# Binder trials against a YqcC-like domain-containing protein from Vibrio

The target is a YqcC-like domain-containing protein from Vibrio, and the binder is a nanobody. Residues are numbered sequentially along each chain shown.

Target sequence: MTNIVRLKQKLIDLELMLREKELWQPVSPANEALASTEPFAIDTLLPQEWLQWIFIPRMLTLIAHGQPMPCGFAITPYFAEIWGQESDKQALLALIQEIDEVCQ

Starting binder sequence: QVQLVESGGGLVQAGGSLRLSCAASGRISSIFRMGWFRQAPGKERDIVAAILWSSGRTYYADSVKGRFTISRDNAKNTVYLQMNSLKPEDTAVYYCNARVIGPGGKFLRSSWGQGTQVTVSS

The two are predicted to dock like this:
């Protein structure tokens, strides 16, 4: 499998894990929150909201339109900082690490 | 370690139905989710459907929504893909896949079946 196909699989697994852990929301945050210019929308979104409403849709859109994958980004440091001590988040962290590794 | 054995492929006319089976054995309690992937000639292997092992929540690729159903029989450790309203574009080798969480919450390498051929004739 190419890196694009591997990334797609991992993004689907990320959505599934967020749903399994009841972190997936049925209603979108306000447009103002989604329009944050801060890294990870840290001023307006919870970490799982940034994943659900910003990161996953952006990556799936790039894949669907045949866009070059953004390379050189790393999201693991942010999530390791906020979830590193939470035992129920360790599988999420592992999946986020896998996503970073595909894009390296 | 999880072993996967697919069955149920074959030749079917367009509009027909097939049911694929994937029997899992080994460390099945560590499975996060099972999935079906397919690979048509000259194309890459891509996801068709997935089911979370514990909750039964499902995912479907857009191209199969409403036609395919993934399900699980807990007693048999078997996952099924019911494929209805089949089209020639569904022709592919179908692979069962398992994502497994090992000790310490780390994902292990995915387990793959050997694949089963599905051919849909017009």
């Amino acid at each position: 499998m190419t890196n694009i196909v591997r990334l797609k699989q991992k993004l689907i697994d990320l959505e599934l894990m967020l749903r399994e852990k009841e972190l997936w929301q049925p209603v979108s945050p306000a447009n103002e929150a989604l329009a944050s210019t801060e890294p990870f929308a840290i001023d307006t979104l919870l970490p799982q909201e940034w994943l659900q409403w910003i990161f996953i849709p952006r990556m799936l859109t790039l894949i669907a339109h045949g866009q070059p994958m953004p390379c050189g980004f790393a999201i693991t440091p942010y999530f390791a900082e906020i979830w590193g001590q939470e035992s129920d988040k360790q599988a999420l962290l592992a999946l986020i690490q896998e996503i970073d590794e595909v894009c390296q | 370690q999880v072993q996967l054995v697919e069955s149920g492929g074959g030749l079917v006319q367009a509009g027909g139905s097939l049911r694929l089976s994937c029997a899992a054995s080994g460390r099945i309690s560590s499975i996060f989710r099972m999935g079906w992937f397919r690979q048509a000639p000259g194309k890459e292997r891509d996801i068709v459907a997935a089911i979370l092992w514990s909750s039964g929540r499902t995912y479907y690729a857009d191209s199969v929504k409403g036609r395919f159903t993934i399900s699980r029989d807990n007693a048999k450790n078997t996952v099924y893909l019911q494929m209805n309203s089949l089209k020639p574009e569904d022709t592919a080798v179908y692979y069962c896949n398992a994502r497994v969480i090992g000790p310490g919450g780390k994902f292990l390498r995915s387990s793959w079946g050997q694949g089963t051929q599905v051919t849909v004739s017009s």

All structures and binding outcomes below are computed rather than measured, and any of them may be mistaken.

## CDR3 beside the Ala91 helix

Trial 1 combines Arg57 to Ser in CDR2 with Gly105 to Asn and Phe107 to Trp in CDR3. For this variant, predicted affinity for the target rises sharply relative to the parent sequence, here the starting binder. Arg57 packs on target Arg19 despite the like charge, and Ser57 makes no steady contact. Gly105 only grazes the target, whereas Asn105 forms a backbone-to-backbone hydrogen bond with target Ala91. Phe107 packs on target Met17, Leu95 and Glu98; Trp107 keeps only a marginal contact with Ala94, while the unchanged binder Leu108 now packs on Leu95. Relief of the Arg57–Arg19 repulsion may contribute, but the three mutations arrive together and none can be credited alone. All three carry forward into the new parent sequence.

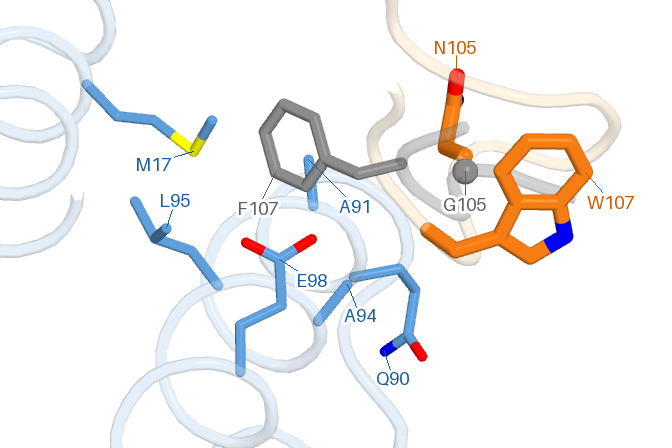
Close-up of Phe107 to Trp and Gly105 to Asn near target Met17, Gln90, Ala91, Ala94, Leu95 and Glu98, with the old side chains gray, the new ones orange and the target's residues blue. The close-ups each come from a single predicted structure, whose polar contacts are dashed; the text goes by what most predictions agree on, which may be fewer bonds.

## CDR1 and CDR2 over Ile12, Leu16 and Glu20

Trial 2 changes Phe32 to His in CDR1, Leu52 to Arg and Tyr59 to Lys in CDR2, and Arg99 to Pro in CDR3. The combination appears strongly detrimental to predicted binding, and the parent sequence stays. In the parent, Phe32 packs on target Leu16 and Met17, Leu52 on Leu16 and Glu20, and Tyr59 on Ile12, while Arg99 forms salt bridges with Asp13 and Glu98. The variant has no reliably modelled placement, so its new contacts cannot be read. A plausible factor is that uncharged Pro99 cannot replace Arg99's salt bridges.

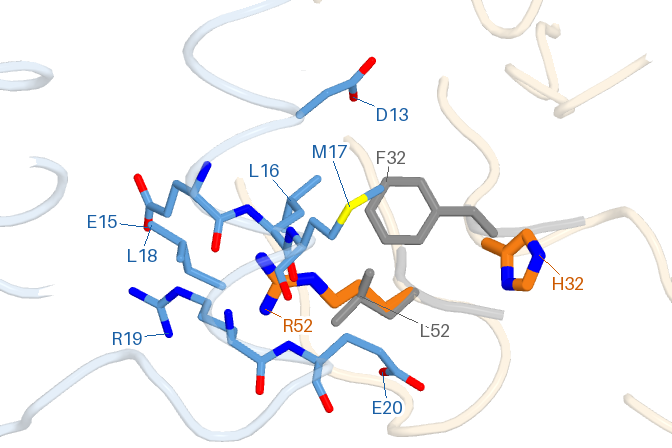
Close-up of Leu52 to Arg and Phe32 to His, laid onto the parent pose, with target Asp13, Leu16, Met17 and Glu20 among the residues drawn.

Trial 3 brings Ser55 to Asp and Tyr59 to Ile in CDR2, plus Ile101 to Leu in CDR3. If one had to sum up the predicted effect in a word, it would be neutral, and the parent sequence is kept. Ser55 hydrogen-bonds to target Glu20; Asp55 has no steady contact, perhaps because two negative charges repel. Tyr59 packs on target Ile12, whereas Ile59 packs on Glu15 and Leu16. Leu101 adds only a slight touch on Ala91. Elsewhere, binder Phe32 gains packing on Glu20 and binder Glu44 loses packing on Met1. These gains and losses may offset one another.

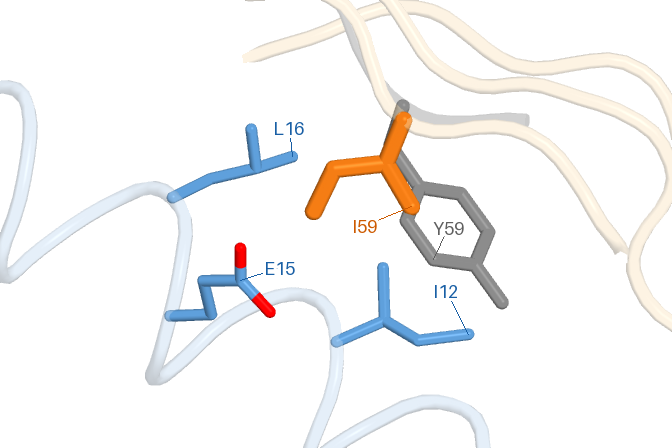
Close-up of Tyr59 to Ile near target Ile12, Glu15 and Leu16.

## The Leu95 contact and the CDR2 loop

Trial 4 joins Ser54 to Arg and Ser57 to Arg in CDR2 with Ile101 to Val and Leu108 to Gly in CDR3. The predicted binding outcome, with the parent sequence as the point of comparison, is a large loss, and nothing is carried forward. Ser54 merely grazes target Glu20, Ser57 and Ile101 have no steady contact, and Leu108 packs on Leu95. The variant's own interface is not modelled with confidence. Arg57 may bring back the like charge near target Arg19 that trial 1 removed, although Gly108 also gives up a nonpolar side chain.

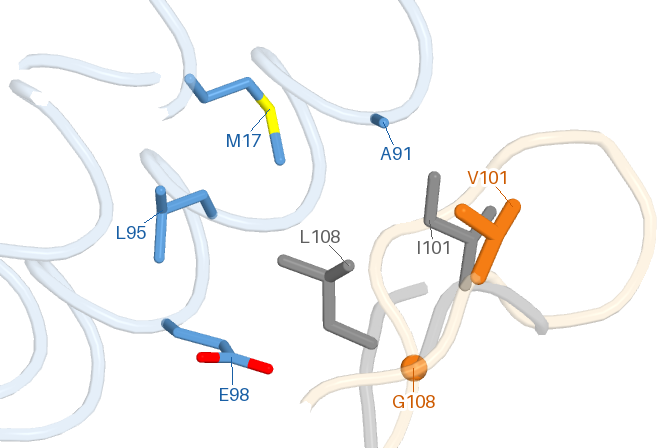
Close-up of Leu108 to Gly and Ile101 to Val, laid onto the parent pose, near target Met17, Ala91, Leu95 and Glu98.

Trial 5 pairs Leu52 to Ile in CDR2 with Arg99 to Gly and Asn105 to Glu in CDR3. Against the parent sequence, this variant likely loses heavily on binding, so the parent remains. Leu52 packs on target Leu16 and Glu20, Arg99 bridges Asp13 and Glu98, and Asn105 shares a backbone hydrogen bond with Ala91. How the replacements sit is unresolved. Gly99 has no charged side chain to answer the two target acids, which may matter more than the mild Leu-to-Ile change, though no trial separates them.

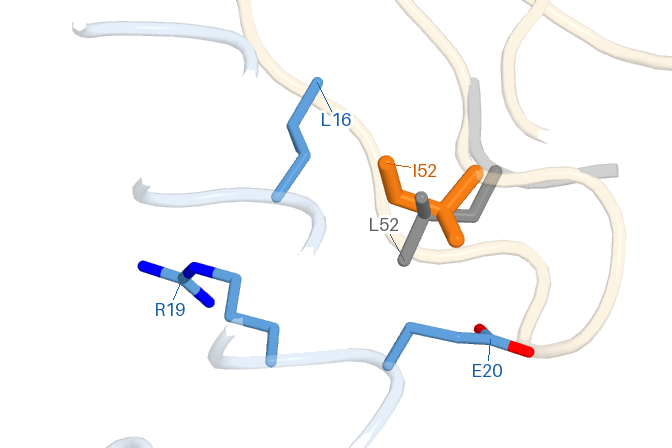
Close-up of Leu52 to Ile, laid onto the parent pose, near target Leu16, Arg19 and Glu20.

Trial 6 replaces Leu52 with Tyr and Tyr59 with Phe in CDR2, and Leu108 with Ile in CDR3. For this variant, modelled affinity for the target falls steeply relative to the parent sequence, which is retained. The three original side chains pack on the target: Leu52 on Leu16 and Glu20, Tyr59 on Ile12, and Leu108 on Leu95. No dependable contacts can be assigned to the new ones. Tyr52 is larger and more polar than Leu, so it may suit the Leu16 surface less well.

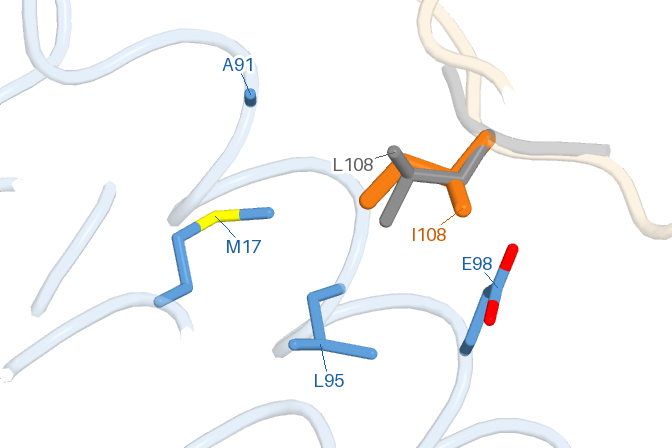
Close-up of Leu108 to Ile, laid onto the parent pose, near target Met17, Ala91, Leu95 and Glu98.

Trial 7 makes three CDR2 mutations: Leu52 to Phe, Ser54 to Leu and Ser55 to Thr. Together they appear highly detrimental to predicted binding, and the parent sequence holds. Leu52 covers target Leu16 and Glu20, Ser54 just reaches Glu20, and Ser55 hydrogen-bonds to Glu20. The variant's complex is too uncertain to show what replaces these contacts. Phe52 stays nonpolar and Thr55 keeps a hydroxyl group, so polarity at those positions offers no ready explanation; the extra bulk of Phe52 is one possibility.

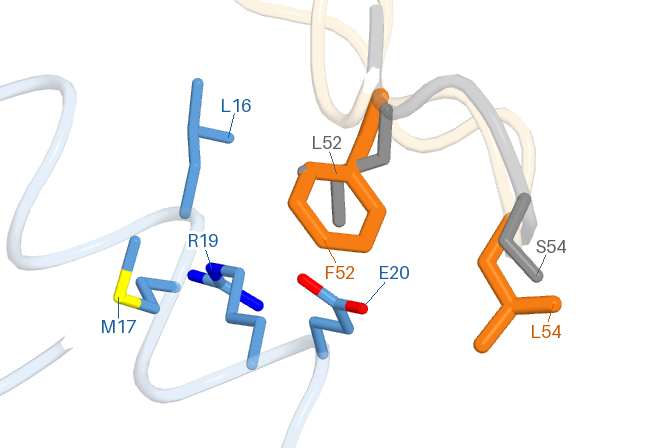
Close-up of Leu52 to Phe and Ser54 to Leu near target Leu16, Met17, Arg19 and Glu20.

## Arg33 and Arg99 facing the target's acids

Trial 8 combines Arg33 to Glu in CDR1, Leu52 to Ser in CDR2, and Arg99 to Ile and Asn105 to Glu in CDR3. Summed up in a word, the prediction is worse, and the parent sequence continues. Arg33 forms a salt bridge with target Asp13 and packs on Leu16; Glu33 instead pairs with target Lys8 in a different binding pose. Ser52 and Glu105 make no steady contact, and Ile99 has only a faint contact with Leu60. One new salt bridge probably does not repay the loss of those made by Arg33 and Arg99.

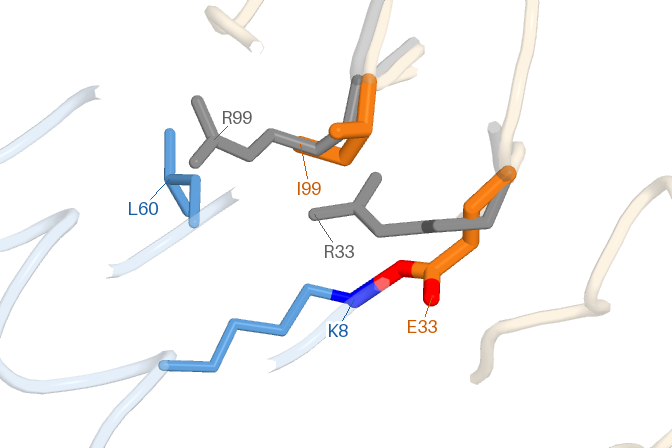
Close-up of Arg99 to Ile and Arg33 to Glu, with the old binder laid onto the new pose, near target Lys8 and Leu60.

Trial 9 changes Ala50 to Leu, Leu52 to Tyr and Ser55 to Arg in CDR2, with Leu108 to Val in CDR3. The expected binding outcome, compared with the parent sequence, is a large loss, leaving the parent unchanged. Ala50 lightly meets target Leu16, Leu52 packs on Leu16 and Glu20, Ser55 hydrogen-bonds to Glu20, and Leu108 packs on Leu95. The new arrangement cannot be trusted in detail. Arg55 could in principle attract Glu20, so charge there does not explain the result; crowding from the larger residues at 50 and 52 might.

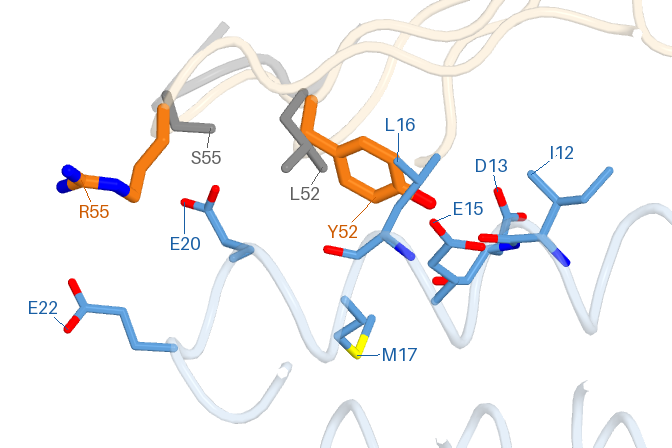
Close-up of Leu52 to Tyr and Ser55 to Arg, laid onto the parent pose, with target Ile12, Asp13, Leu16 and Glu20 among the residues drawn.

Trial 10 introduces Phe32 to Leu in CDR1, Tyr59 to Gln in CDR2 and Leu108 to Met in CDR3. Against the parent sequence, the variant likely loses on binding by a wide margin, and the parent is kept. Phe32 lies on target Leu16 and Met17, Tyr59 on Ile12, and Leu108 on Leu95. The prediction does not fix where the new side chains go. Gln59 offers a polar group to nonpolar Ile12, a likely mismatch, while Leu32 gives up an aromatic ring.

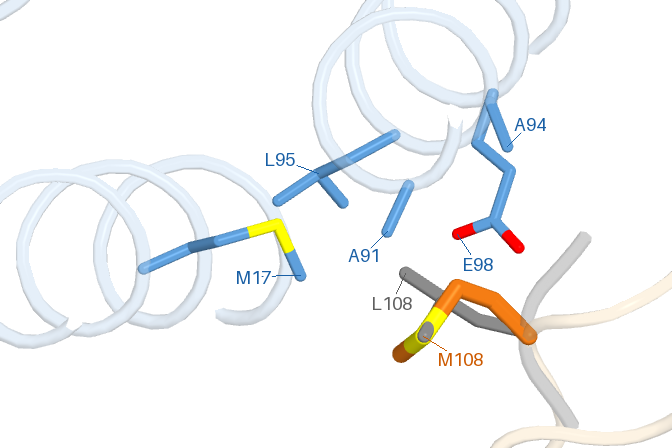
Close-up of Leu108 to Met, laid onto the parent pose, near target Met17, Ala91, Ala94, Leu95 and Glu98.

Trial 11 has Arg33 to Glu in CDR1, with Arg99 to Ile and Leu108 to Phe in CDR3. For this variant, predicted affinity for the target drops far below that of the parent sequence, which stays in place. Arg33 and Arg99 both form salt bridges with target Asp13, and Arg99 also bridges Glu98; Leu108 packs on Leu95. The new contacts remain undetermined. Removing two positive charges from an acidic patch, and adding a negative one, is a reasonable suspect, with the share due to Phe108 unknown.

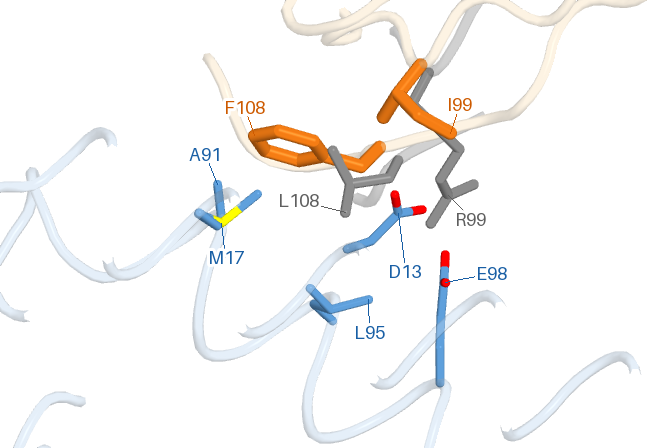
Close-up of Leu108 to Phe and Arg99 to Ile, laid onto the parent pose, near target Asp13, Met17, Ala91, Leu95 and Glu98.

## Mixed changes across the three loops

Trial 12 brings together Phe32 to Leu in CDR1, Ser55 to Arg and Tyr59 to Phe in CDR2, and Arg99 to Pro in CDR3. This set appears severely detrimental to predicted binding, so the parent sequence persists. It replaces Phe32 over target Leu16 and Met17, Ser55's hydrogen bond to Glu20, Tyr59's packing on Ile12, and Arg99's salt bridges with Asp13 and Glu98. The substitutes have no settled positions. Loss of charge at 99 again seems a likely contributor, whereas Phe59 is only a modest change from Tyr.

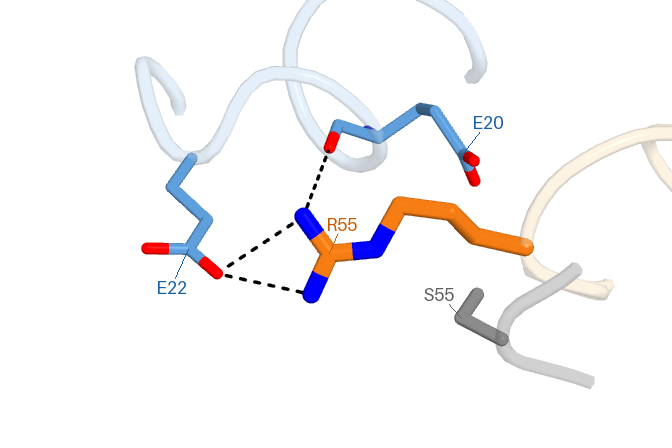
Close-up of Ser55 to Arg near target Glu20 and Glu22.

Trial 13 alters Phe32 to Ile in CDR1, Ser54 to Thr and Tyr59 to Asn in CDR2, and Asn105 to Asp in CDR3. In a word, the predicted result is worse, and by a large margin; the parent sequence remains. Phe32 packs on target Leu16 and Met17, Tyr59 on Ile12, and Ser54 barely meets Glu20. Asn105 bonds to Ala91 through its backbone, so a new side chain need not remove that link. The variant's contacts are unclear, but small, polar Asn59 is probably a poor partner for Ile12.

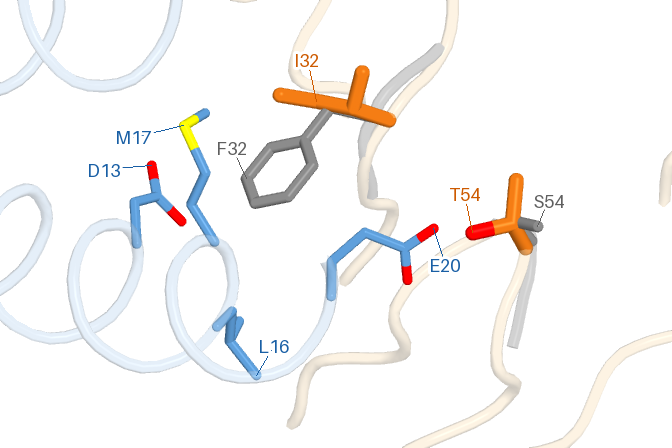
Close-up of Phe32 to Ile and Ser54 to Thr, laid onto the parent pose, near target Asp13, Leu16, Met17 and Glu20.

Trial 14 changes Arg33 to Asp in CDR1, with Leu52 to Phe and Tyr59 to His in CDR2. The computed binding outcome, measured against the parent sequence, is a large loss, and the mutations are dropped. Arg33 pairs with target Asp13 and packs on Leu16, Leu52 covers Leu16 and Glu20, and Tyr59 covers Ile12. No firm picture of the altered interface emerges. Asp33 would set a negative charge against Asp13 if the parent pose persisted, which may weaken binding.

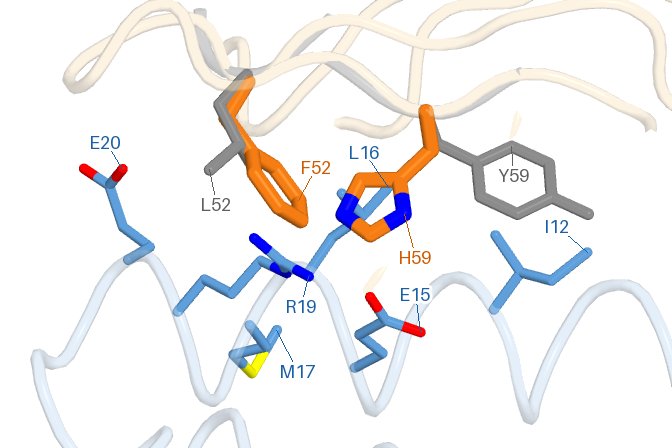
Close-up of Leu52 to Phe and Tyr59 to His, laid onto the parent pose, with target Ile12, Glu15, Leu16 and Glu20 among the residues drawn.

Trial 15 includes Arg33 to Leu in CDR1 and Leu52 to Trp, Ser55 to Ile and Tyr59 to Gly in CDR2. Against the parent sequence, it likely loses on binding, and heavily, so the parent is unchanged. The original residues supply a salt bridge to target Asp13, packing on Leu16 and Glu20, a hydrogen bond to Glu20 and packing on Ile12, respectively. What follows them is not reliably modelled. Leu33 cannot form the salt bridge and Gly59 has almost nothing to pack with, so several losses may add up.

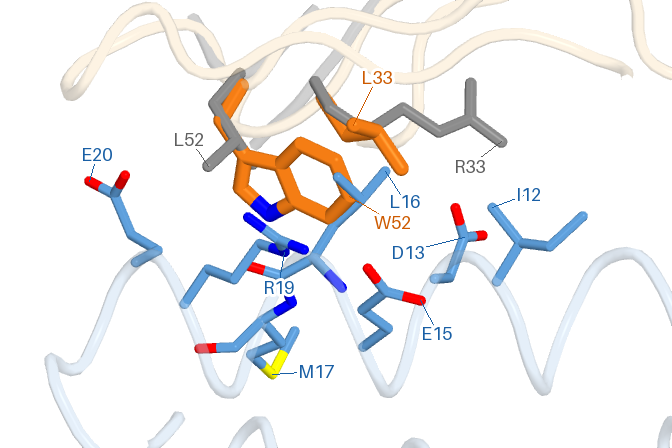
Close-up of Leu52 to Trp and Arg33 to Leu, laid onto the parent pose, with target Asp13, Leu16, Met17 and Glu20 among the residues drawn.

## Position 59 and the length of CDR3

Trial 16 combines Ile28 to Thr in CDR1, Tyr59 to Ile in CDR2, and Val100 to Pro and Ile101 to Leu in CDR3. For this variant, predicted affinity for the target rises sharply relative to the parent sequence, and all four mutations carry forward. Ile59 packs on target Ile12, Glu15 and Leu16, where Tyr59 reaches only Ile12. Positions 28 and 100 have no steady contact before or after, and Leu101 lightly touches Met17 and Ala91. Asn105 trades its backbone bond to Ala91 for packing on Gln90 and Ala91, and Trp107 gains Met17. Leu108 loses Leu95, and Glu44 loses Met1. Nonpolar Ile59 plausibly helps, but trial 3 has the same changes at 59 and 101 without a gain, so the contacts do not fully explain the difference.

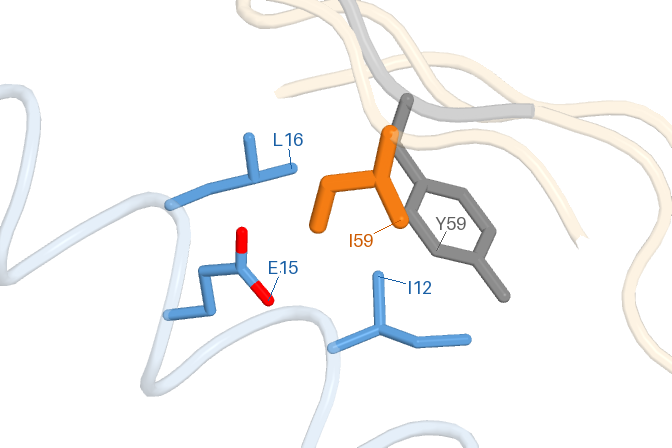
Close-up of Tyr59 to Ile near target Ile12, Glu15 and Leu16.

Trial 17 tests Leu52 to His and Ile59 to Gln in CDR2, with Asn97 to Asp and Arg99 to His in CDR3. The set appears strongly detrimental to predicted binding, and the new parent sequence stays. Leu52 packs on target Leu16 and Glu20, Ile59 on Ile12, Glu15 and Leu16, and Arg99 bridges Asp13 and Glu98; Asn97 only skims Gln9. The replacement contacts cannot be established. Exchanging nonpolar side chains for polar ones at 52 and 59 probably suits Leu16 poorly.

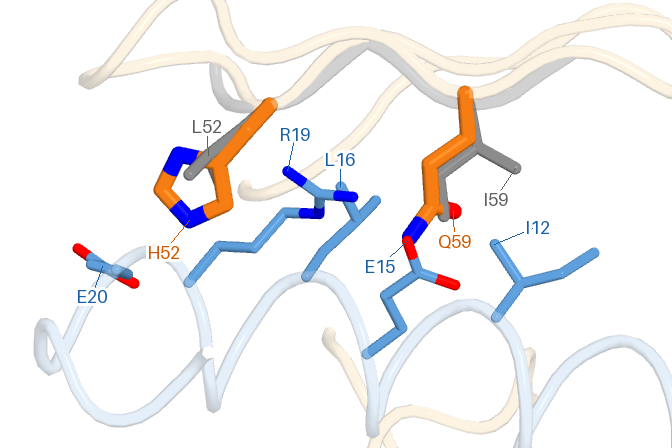
Close-up of Leu52 to His and Ile59 to Gln, laid onto the parent pose, near target Ile12, Glu15, Leu16, Arg19 and Glu20.

Trial 18 changes Leu52 to Tyr in CDR2, and Asn105 to Pro and Ser110 to Gly in CDR3. In a word, the predicted effect is worse, again by a wide margin, and the parent sequence is retained. Leu52 packs on target Leu16 and Glu20, Asn105 on Gln90 and Ala91, and Ser110 hydrogen-bonds to Gln9. The model leaves the variant's binding mode open. Gly110 has no side chain with which to keep the Gln9 bond, one possible cause among three.

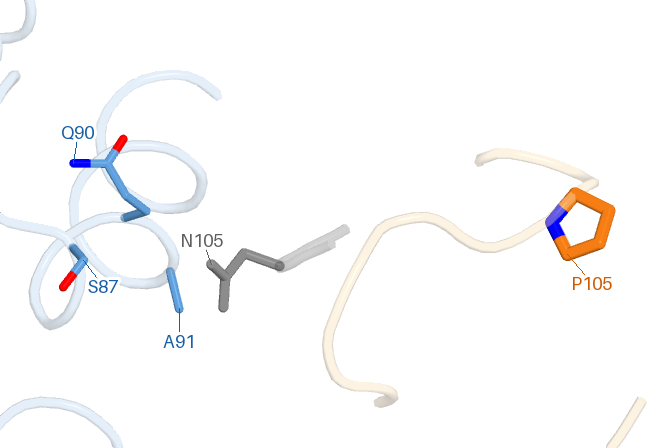
Close-up of Asn105 to Pro, laid onto the parent pose, near target Ser87, Gln90 and Ala91.

## The complete interface

The best predicted design is the trial 16 variant, which also carries the three mutations from trial 1. It is predicted to bind far better than the starting binder.

Final binder sequence: QVQLVESGGGLVQAGGSLRLSCAASGRTSSIFRMGWFRQAPGKERDIVAAILWSSGSTIYADSVKGRFTISRDNAKNTVYLQMNSLKPEDTAVYYCNARPLGPGNKWLRSSWGQGTQVTVSS

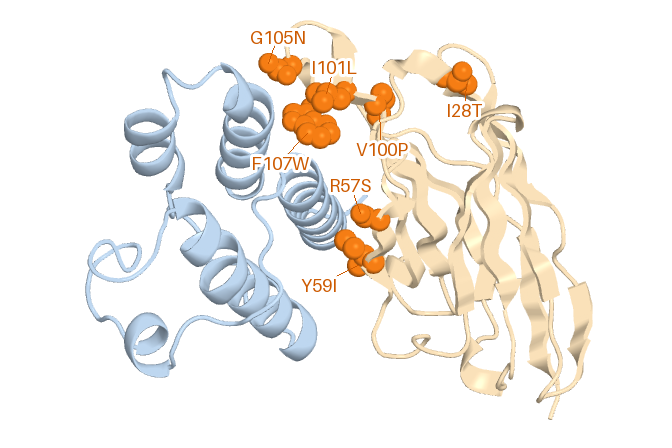
The whole final complex, with the target pale blue, the binder pale orange and the side chains that differ from the start shown as orange spheres.

## What this target wants from a binder

The predictions favor a nonpolar center flanked by positive charge. Phe32, Leu52 and Ile59 cover target Ile12, Leu16 and Met17. Every tested replacement of Phe32 or Leu52 sits in a losing combination, so keeping both is the cautious choice, though neither is tested alone. At 59, Ile is favored and Tyr is workable; polar residues, Gly and Phe appear only in losing sets.

Arg33 and Arg99 answer target Asp13, with Arg99 also reaching Glu98. Acidic or uncharged replacements at 33, and Pro, Gly, Ile or His at 99, all accompany predicted losses. Near target Arg19, Ser57 looks safer than Arg.

In CDR3, Asn105 and Trp107 meet the helix around Ala91 and Leu95; acids or Pro at 105 are best avoided. Leu108 is worth keeping, although its Leu95 contact is absent from the best design. Ser55 seems less critical, since Asp is tolerated there in trial 3. Framework residues Glu44, Asp46, Ile47 and Trp112 also touch the target, but remain untested.